Biochemist: The target is the Transcription regulator AsnC/Lrp ligand binding domain-containing protein from Thermofilaceae.

Target sequence: MSEKITVYILVNTQVGKEDEVLKAIRSMEFVEEAYVVYGEFDIIAKLKLPALELLEQAVSNIRKMGGVTKTSTLITSSR

Starting nanobody: QVQLQESGGGLVQPGGSLRLSCAASGSISRFSSVGWYRQPPGKQREWVATIFRSGSTVYADSVKGRFAISRDNAKNTVYLQMNDLKPEDTAVYYCNASSYRSDSWGQGTQVTVSS

Here is the predicted structure of the unmutated complex.
Amino acid sequence: MSEKITVYILVNTQVGKEDEVLKAIRSMEFVEEAYVVYGEFDIIAKLKLPALELLEQAVSNIRKMGGVTKTSTLITSSR
Amino acid sequence: QVQLQESGGGLVQPGGSLRLSCAASGSISRFSSVGWYRQPPGKQREWVATIFRSGSTVYADSVKGRFAISRDNAKNTVYLQMNDLKPEDTAVYYCNASSYRSDSWGQGTQVTVSS
Repeated sequence: MSEKITVYILVNTQVGKEDEVLKAIRSMEFVEEAYVVYGEFDIIAKLKLPALELLEQAVSNIRKMGGVTKTSTLITSSR
Repeated sequence: QVQLQESGGGLVQPGGSLRLSCAASGSISRFSSVGWYRQPPGKQREWVATIFRSGSTVYADSVKGRFAISRDNAKNTVYLQMNDLKPEDTAVYYCNASSYRSDSWGQGTQVTVSS
């Protein structure tokens, strides 16, 4: 393990919950940036994690937010 | 823009202790996390410990039980208490403060554990 690990988490929400969930995600530890997006998912969040073992907790914290219906995780390949 | 300055490094014998400080030029409570990283000689920088805004802490396996991270919001300072130091702990130690779209690093302080 060397530098922070970049992870993208794609999030779907209940209709009308997008802004509430976005604000919650932006306040989370390790979130560098996040946006409401168009397409199959409603939100994309970029995380910079100190170590990969912290990913499960971050995903769990998002899934527990009111209005979150689905998450999908993309771990960047550069380590 | 917040500046971070580490201090407290030095030369210590195995089994000894050091306390590192990371002083911020502004409010440390605005960051969602403050962490310590270290770069051993000839190796990549690695994560050591993090304290969250909530006060929760997490540690790398290699330092659990020996290192303790803490924060004093009034002094805008985060500490790393390092006990039972080993030669493997020799590194430049860096402080990092992160929040949404904000990521600040200190310049580092050298810790040398000589056998």

Structural biologist: Every structure and outcome we discuss is a computed prediction, not a measurement.

Biochemist: Numbering each chain sequentially, what does Ser99Arg/Asp103Glu in the nanobody's CDR3 do?

Structural biologist: Predicted affinity is about the same, so the starting design remains the current lead. Asp103 forms a salt bridge with target Lys4, which the longer glutamate only grazes, and Arg99 finds no lasting partner. Binder Asn96 and Ser98 also lose their hydrogen bonds to that lysine. New packing against target Met1, Glu29 and Phe30 may compensate.

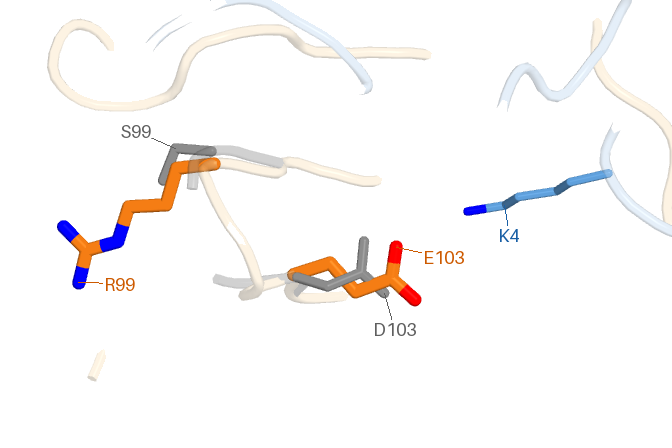
Ser99Arg/Asp103Glu near target Lys4, with the old binder laid onto the new pose, old side chains in gray, new ones in orange and target residues in blue. Throughout, dashed lines are the polar contacts of just the one model drawn; a bond that most other predictions lack is treated as absent in the text.

Biochemist: What about Ser32Asn/Arg101Gln, in CDR1 and CDR3?

Structural biologist: It ties with the current lead in silico and is not kept. Binder position 32 stops touching target Glu29, and position 101 loses its backbone hydrogen bond to target Glu32. In apparent exchange, binder Ser54 and Ser56 hydrogen-bond to target Glu29, and binder Asp103 pairs with target Lys48.

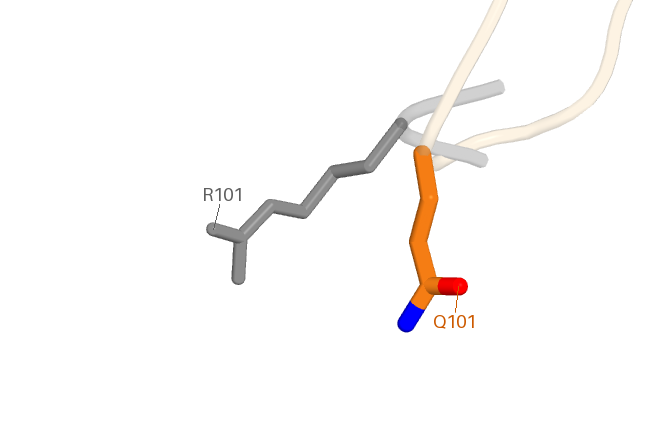
Arg101Gln, with the old binder laid onto the new pose and no target residue close enough to draw.

Biochemist: And Arg53Tyr/Tyr100Phe, in CDR2 and CDR3?

Structural biologist: That is expected to be a far weaker binder. Arg53 only brushes target Ser27, but Tyr100 lies against target Arg26, Val31, Glu32 and Glu33, hydrogen-bonding to Arg26 and the Ala34 backbone. Removing its hydroxyl could cost those bonds, though the variant cannot be placed reliably and neither mutation is tested alone.

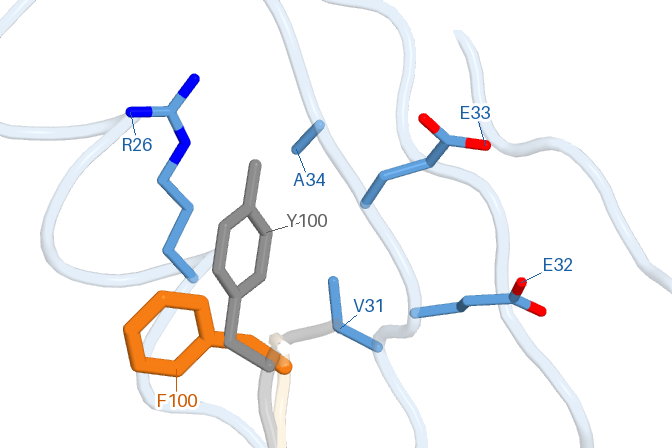
Tyr100Phe laid onto the earlier pose, beside target Arg26, Val31, Glu32, Glu33 and Ala34.

Biochemist: How does Ser32Lys in CDR1 fare?

Structural biologist: It is predicted to improve binding and becomes the current lead. Where serine rested against target Glu29, lysine hydrogen-bonds to the backbone of target Val31. Its reach and terminal amine probably suit a backbone carbonyl, whereas the shorter asparagine found no partner. The pose also shifts: binder Ser54 and Asp61 gain hydrogen bonds to target Glu29 and Glu53, respectively, while binder Tyr100 leaves target Arg26.

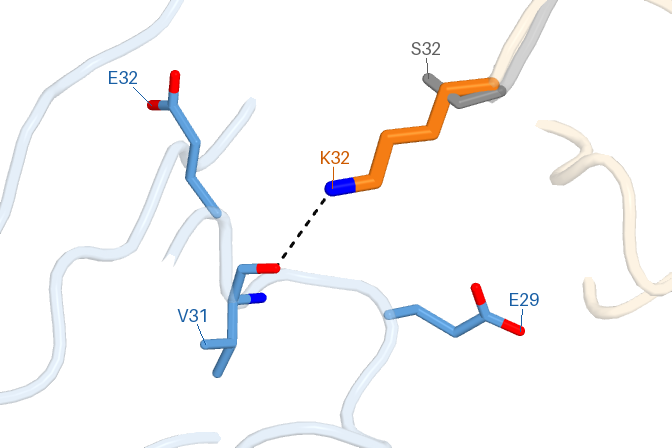
Ser32Lys with target Glu29, Val31 and Glu32, the old binder laid onto the new pose.

Biochemist: What happens on adding Ser98Trp/Tyr100Pro in CDR3?

Structural biologist: The variant outperforms the current lead in silico, and both mutations are carried forward. Ser98 offered a hydrogen bond to target Lys4, while tryptophan spreads across target Lys4, Glu32 and Lys48. These charged residues have carbon-rich stems on which a broad ring can rest. Tyr100 had no stable contact in the shifted pose, whereas proline touches target Glu32 and may stiffen the loop. Binder Asn96 and Asp103 also regain their bonds to target Lys4. Either mutation, or both, could be responsible.

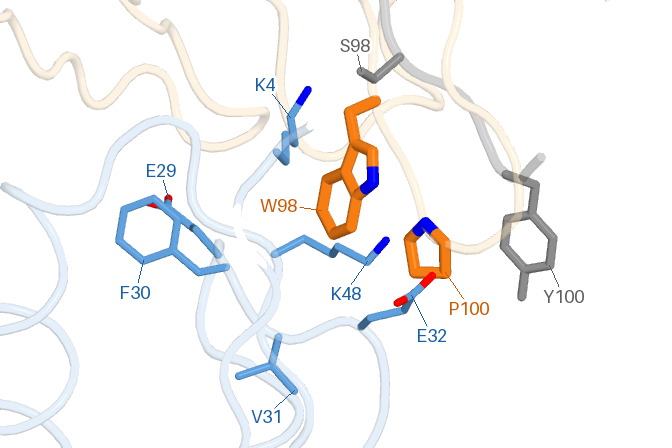
Ser98Trp/Tyr100Pro among target residues including Lys4, Glu32 and Lys48.

Biochemist: What does Val58Lys do in CDR2?

Structural biologist: It is level by the score, so the current lead stands. Lysine lies against target Leu54 just as valine did, and its charge finds no partner. Binder Asp61 loses its backbone hydrogen bond to target Glu53.

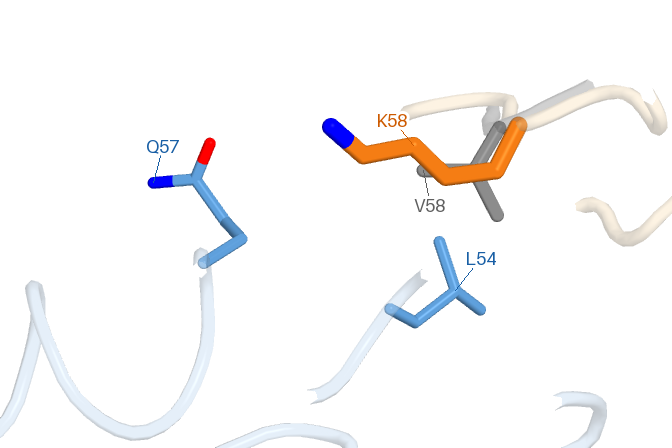
Val58Lys beside target Leu54 and Gln57.

Biochemist: And Phe52Lys, in the same loop?

Structural biologist: Predicted affinity is lower. Both side chains touch target Glu29 and Phe30, and the binder even adds contacts elsewhere, so the contacts alone do not explain the drop. A flexible lysine may simply cover this surface less well than a ring.

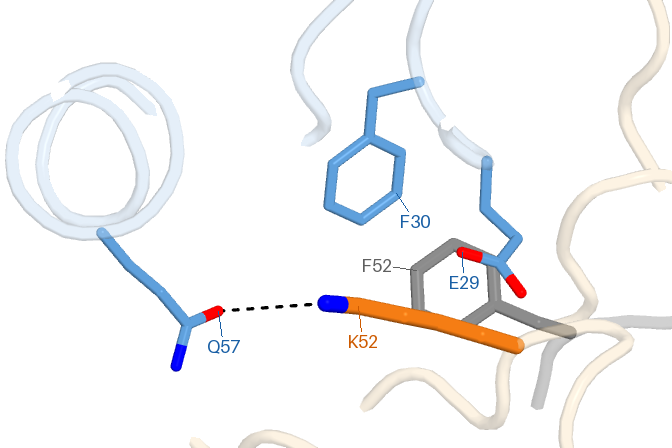
Phe52Lys with target Glu29, Phe30 and Gln57.

Biochemist: How about Phe52Ala/Ser56Tyr, both in CDR2?

Structural biologist: This pair underperforms in silico. Alanine still touches target Glu29 but no longer reaches Phe30. Tyr56, replacing a serine that hardly met the target, rests against target Gln57 and hydrogen-bonds to it. Binder Thr50 and Trp98 pick up contact with target Phe30, but these gains apparently fall short of replacing the ring.

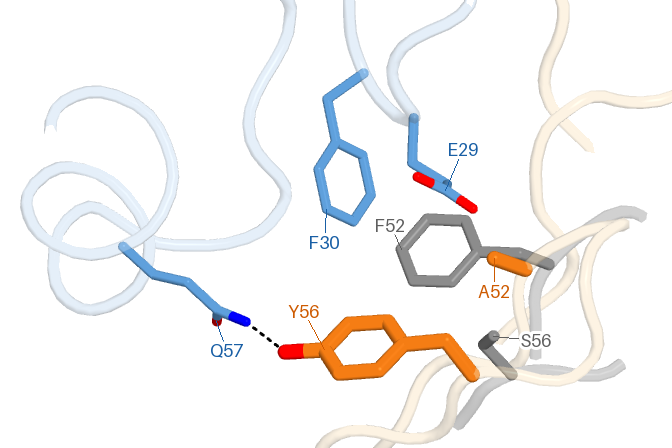
Phe52Ala/Ser56Tyr with target Glu29, Phe30 and Gln57.

Biochemist: What is the result for Phe52Arg?

Structural biologist: It is predicted to impair binding. Arginine keeps the contacts with target Glu29 and Phe30 and adds a salt bridge to Glu29, so the loss has no obvious source in the contacts. The cost of stripping water from the charges might outweigh their attraction here.

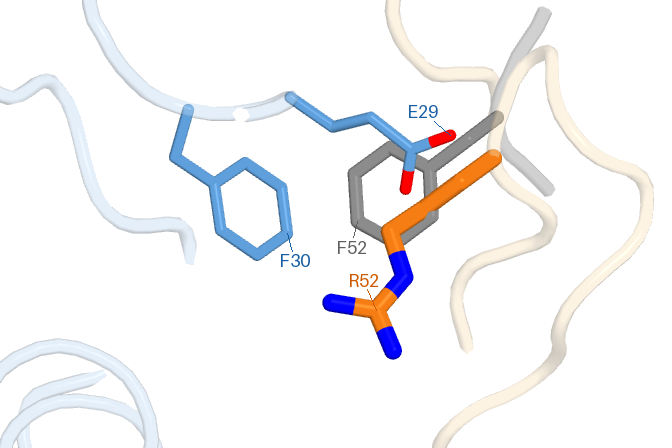
Phe52Arg beside target Glu29 and Phe30.

Biochemist: And Phe52Tyr/Asp103Gly, spanning CDR2 and CDR3?

Structural biologist: It is far inferior by the score, and no reliable pose emerges. Glycine cannot keep Asp103's salt bridge to target Lys4 and may loosen the loop, while tyrosine adds a hydroxyl to the ring that lay on target Glu29 and Phe30. Their effects cannot be separated.

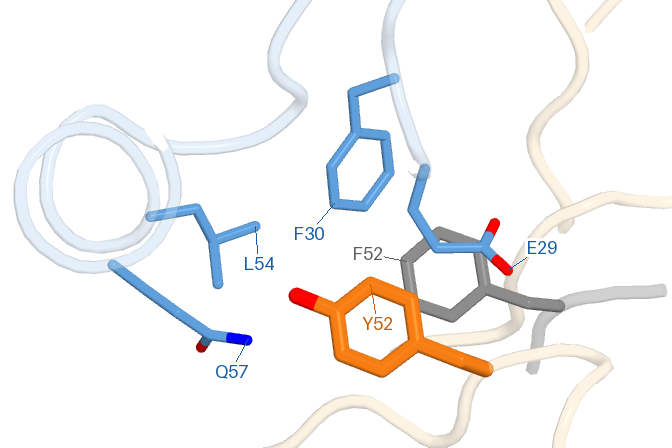
Phe52Tyr with target Glu29, Phe30, Leu54 and Gln57.

Biochemist: What about Phe52Pro/Ser54Leu in CDR2?

Structural biologist: A weaker binder is expected. Proline retains contact with target Glu29 but gives up Phe30. Leucine lacks the hydroxyl of binder Ser54, a hydrogen-bond partner of target Glu29, and a backbone hydrogen bond forms instead. Losing either the ring or the hydroxyl could matter.

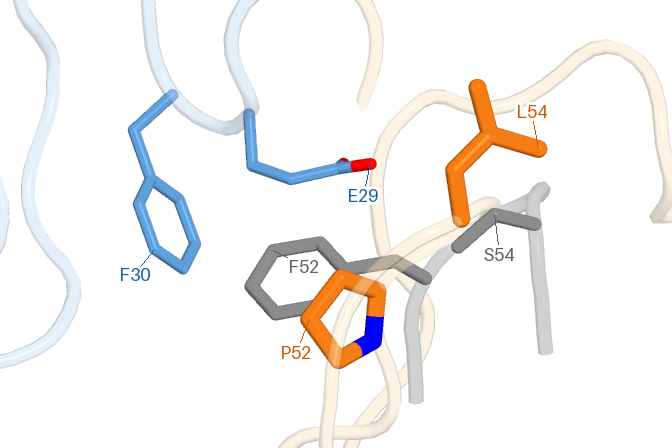
Phe52Pro/Ser54Leu beside target Glu29 and Phe30.

Biochemist: How does Tyr59Arg/Trp98Gln, in CDR2 and CDR3, compare?

Structural biologist: Its predicted affinity is much lower, and its placement on the target is uncertain. Tyr59 only skims target Glu53, whereas Trp98 covers target Lys4, Glu32 and Lys48. Losing that broad ring seems the likelier cause, although Arg59 may contribute.

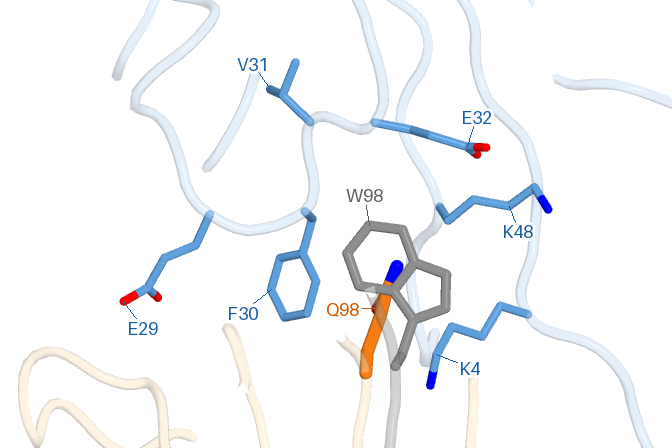
Trp98Gln among target residues including Lys4, Glu32 and Lys48.

Biochemist: What does Phe52Ala/Val58Lys do in CDR2?

Structural biologist: It is superior by the score and becomes the current lead. Ala52 touches only target Glu29. Lys58 keeps valine's contact with target Leu54, but also lies on Phe30 and forms a salt bridge with Glu29. Binder Ser33 now nestles against target Glu29 and Phe30 and hydrogen-bonds to Glu29, as binder Ser54 lets go of it.

Val58Lys alone made no difference, and Phe52Ala lost ground when paired with Ser56Tyr, so these mutations appear to cooperate. Removing the ring probably opens room for the lysine, whose stem covers target Phe30 while its amine reaches Glu29.

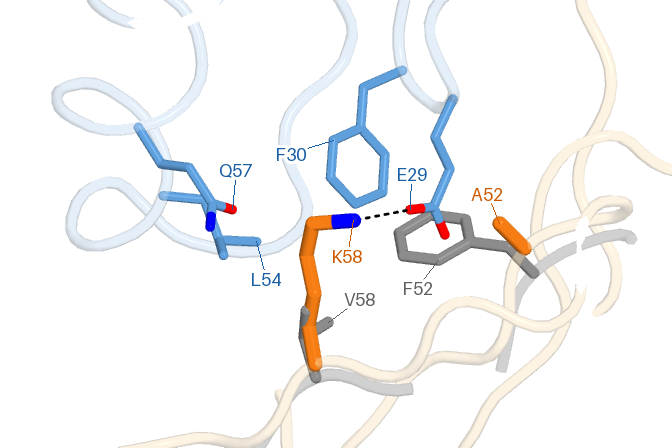
Phe52Ala/Val58Lys with target Glu29, Phe30, Leu54 and Gln57.

Biochemist: And Ser33Gly in CDR1?

Structural biologist: It underperforms the current lead by a wide margin in silico. Glycine loses serine's hydrogen bond to target Glu29 and its fit against Glu29 and Phe30. Binder Lys32 also loses its bonds to the backbone of target Arg26 and Met28, suggesting that serine both grips the target and steadies its own loop.

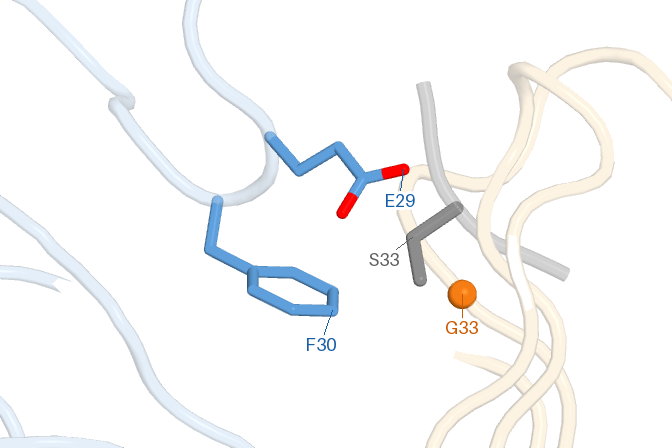
Ser33Gly beside target Glu29 and Phe30.

Biochemist: What about Thr50Arg/Tyr59Gln in CDR2?

Structural biologist: That is predicted to impair binding severely. Thr50 makes only glancing contact, whereas arginine forms a salt bridge with target Glu29, touches Leu54 and hydrogen-bonds to Gln57. Binder Gln59 has no lasting partner. Meanwhile, binder Lys32 loses its bonds to the backbone of target Met28 and Val31, and binder Ala52 leaves target Glu29. The bulky arginine may win its contacts by displacing better ones.

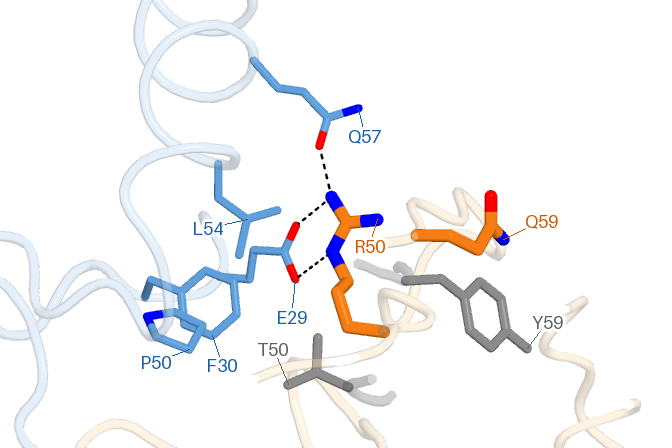
Thr50Arg/Tyr59Gln with target Glu29, Phe30, Pro50, Leu54 and Gln57.

Biochemist: How does Ser33Phe/Thr50Gln, in CDR1 and CDR2, fare?

Structural biologist: It is expected to be a much weaker binder. The nanobody adopts a different pose, with Phe33 against target Gln57 and Gln50 hydrogen-bonded to that same residue. Ser33's hold on target Glu29 and Phe30 is gone, plausibly because the larger side chains do not fit the earlier arrangement.

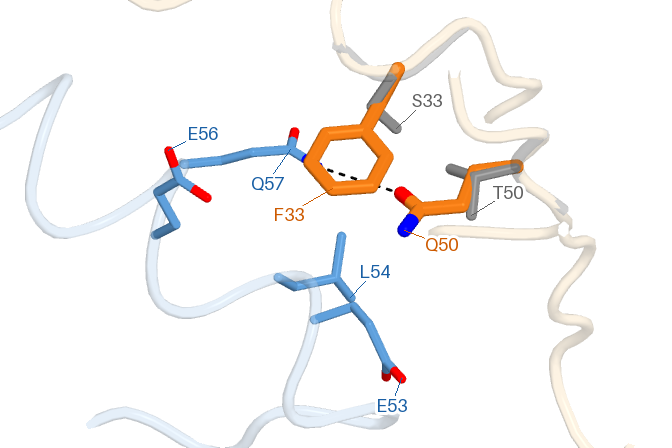
Ser33Phe/Thr50Gln with target Glu53, Leu54, Glu56 and Gln57, the old binder laid onto the new pose.

Biochemist: And Ile51Pro in CDR2?

Structural biologist: Predicted affinity is far lower. Neither residue does more than graze target Glu29, yet binder Ser33 and Ala52 both lose their contacts with it. The effect is probably indirect: proline lacks a backbone amide hydrogen and may distort the strand that supports this surface.

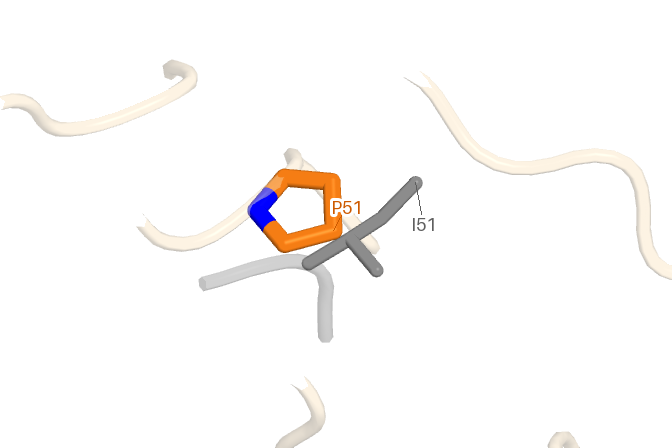
Ile51Pro, with no target residue close enough to draw.

Biochemist: Which design comes out best overall?

Structural biologist: The one carrying Ser32Lys/Phe52Ala/Val58Lys/Ser98Trp/Tyr100Pro. It far outperforms the starting nanobody in silico, and its interface is predicted with confidence.

Final sequence: QVQLQESGGGLVQPGGSLRLSCAASGSISRFKSVGWYRQPPGKQREWVATIARSGSTKYADSVKGRFAISRDNAKNTVYLQMNDLKPEDTAVYYCNAWSPRSDSWGQGTQVTVSS

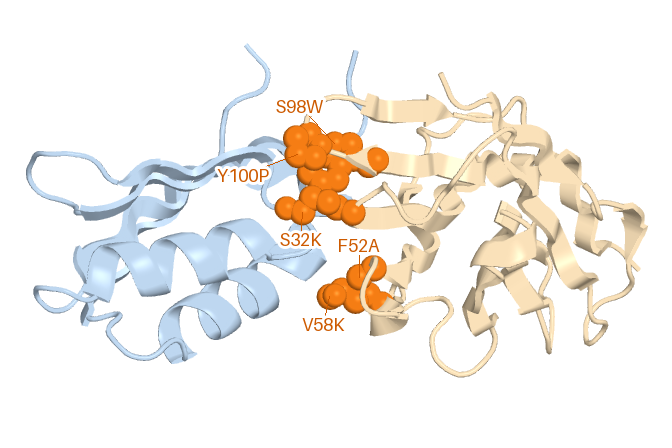
The whole final complex, with the target in pale blue, the binder in pale orange and side chains that differ from the start as orange spheres.

Biochemist: So what does this target want from a binder?

Structural biologist: The predictions favor a close fit around the target loop bearing Glu29 and Phe30. On the binder, that means a small hydrogen-bonding serine at 33, a lysine at 58 paired with a small residue at 52, and a lysine at 32 that reaches the backbone of target Arg26, Met28 and Val31.

In CDR3, they favor a broad aromatic at 98 over target Lys4, Phe30, Glu32 and Lys48, together with proline at 100, while binder Asn96 and Asp103 hold target Lys4. The framework contributes too, though no variant tests it: binder Tyr37 and Trp47 meet the surface around target Pro50, and binder Arg45 pairs with target Glu3.

They disfavor glycine at binder position 33, proline at 51, and replacing Phe52 without the accompanying Lys58. Paired mutations also argue, less directly, against bulk at 33 or 50 and against giving up Trp98 or the acid at 103. Even a new salt bridge to target Glu29 is no guarantee: it accompanies higher predicted affinity from binder position 58, but lower from 50 or 52.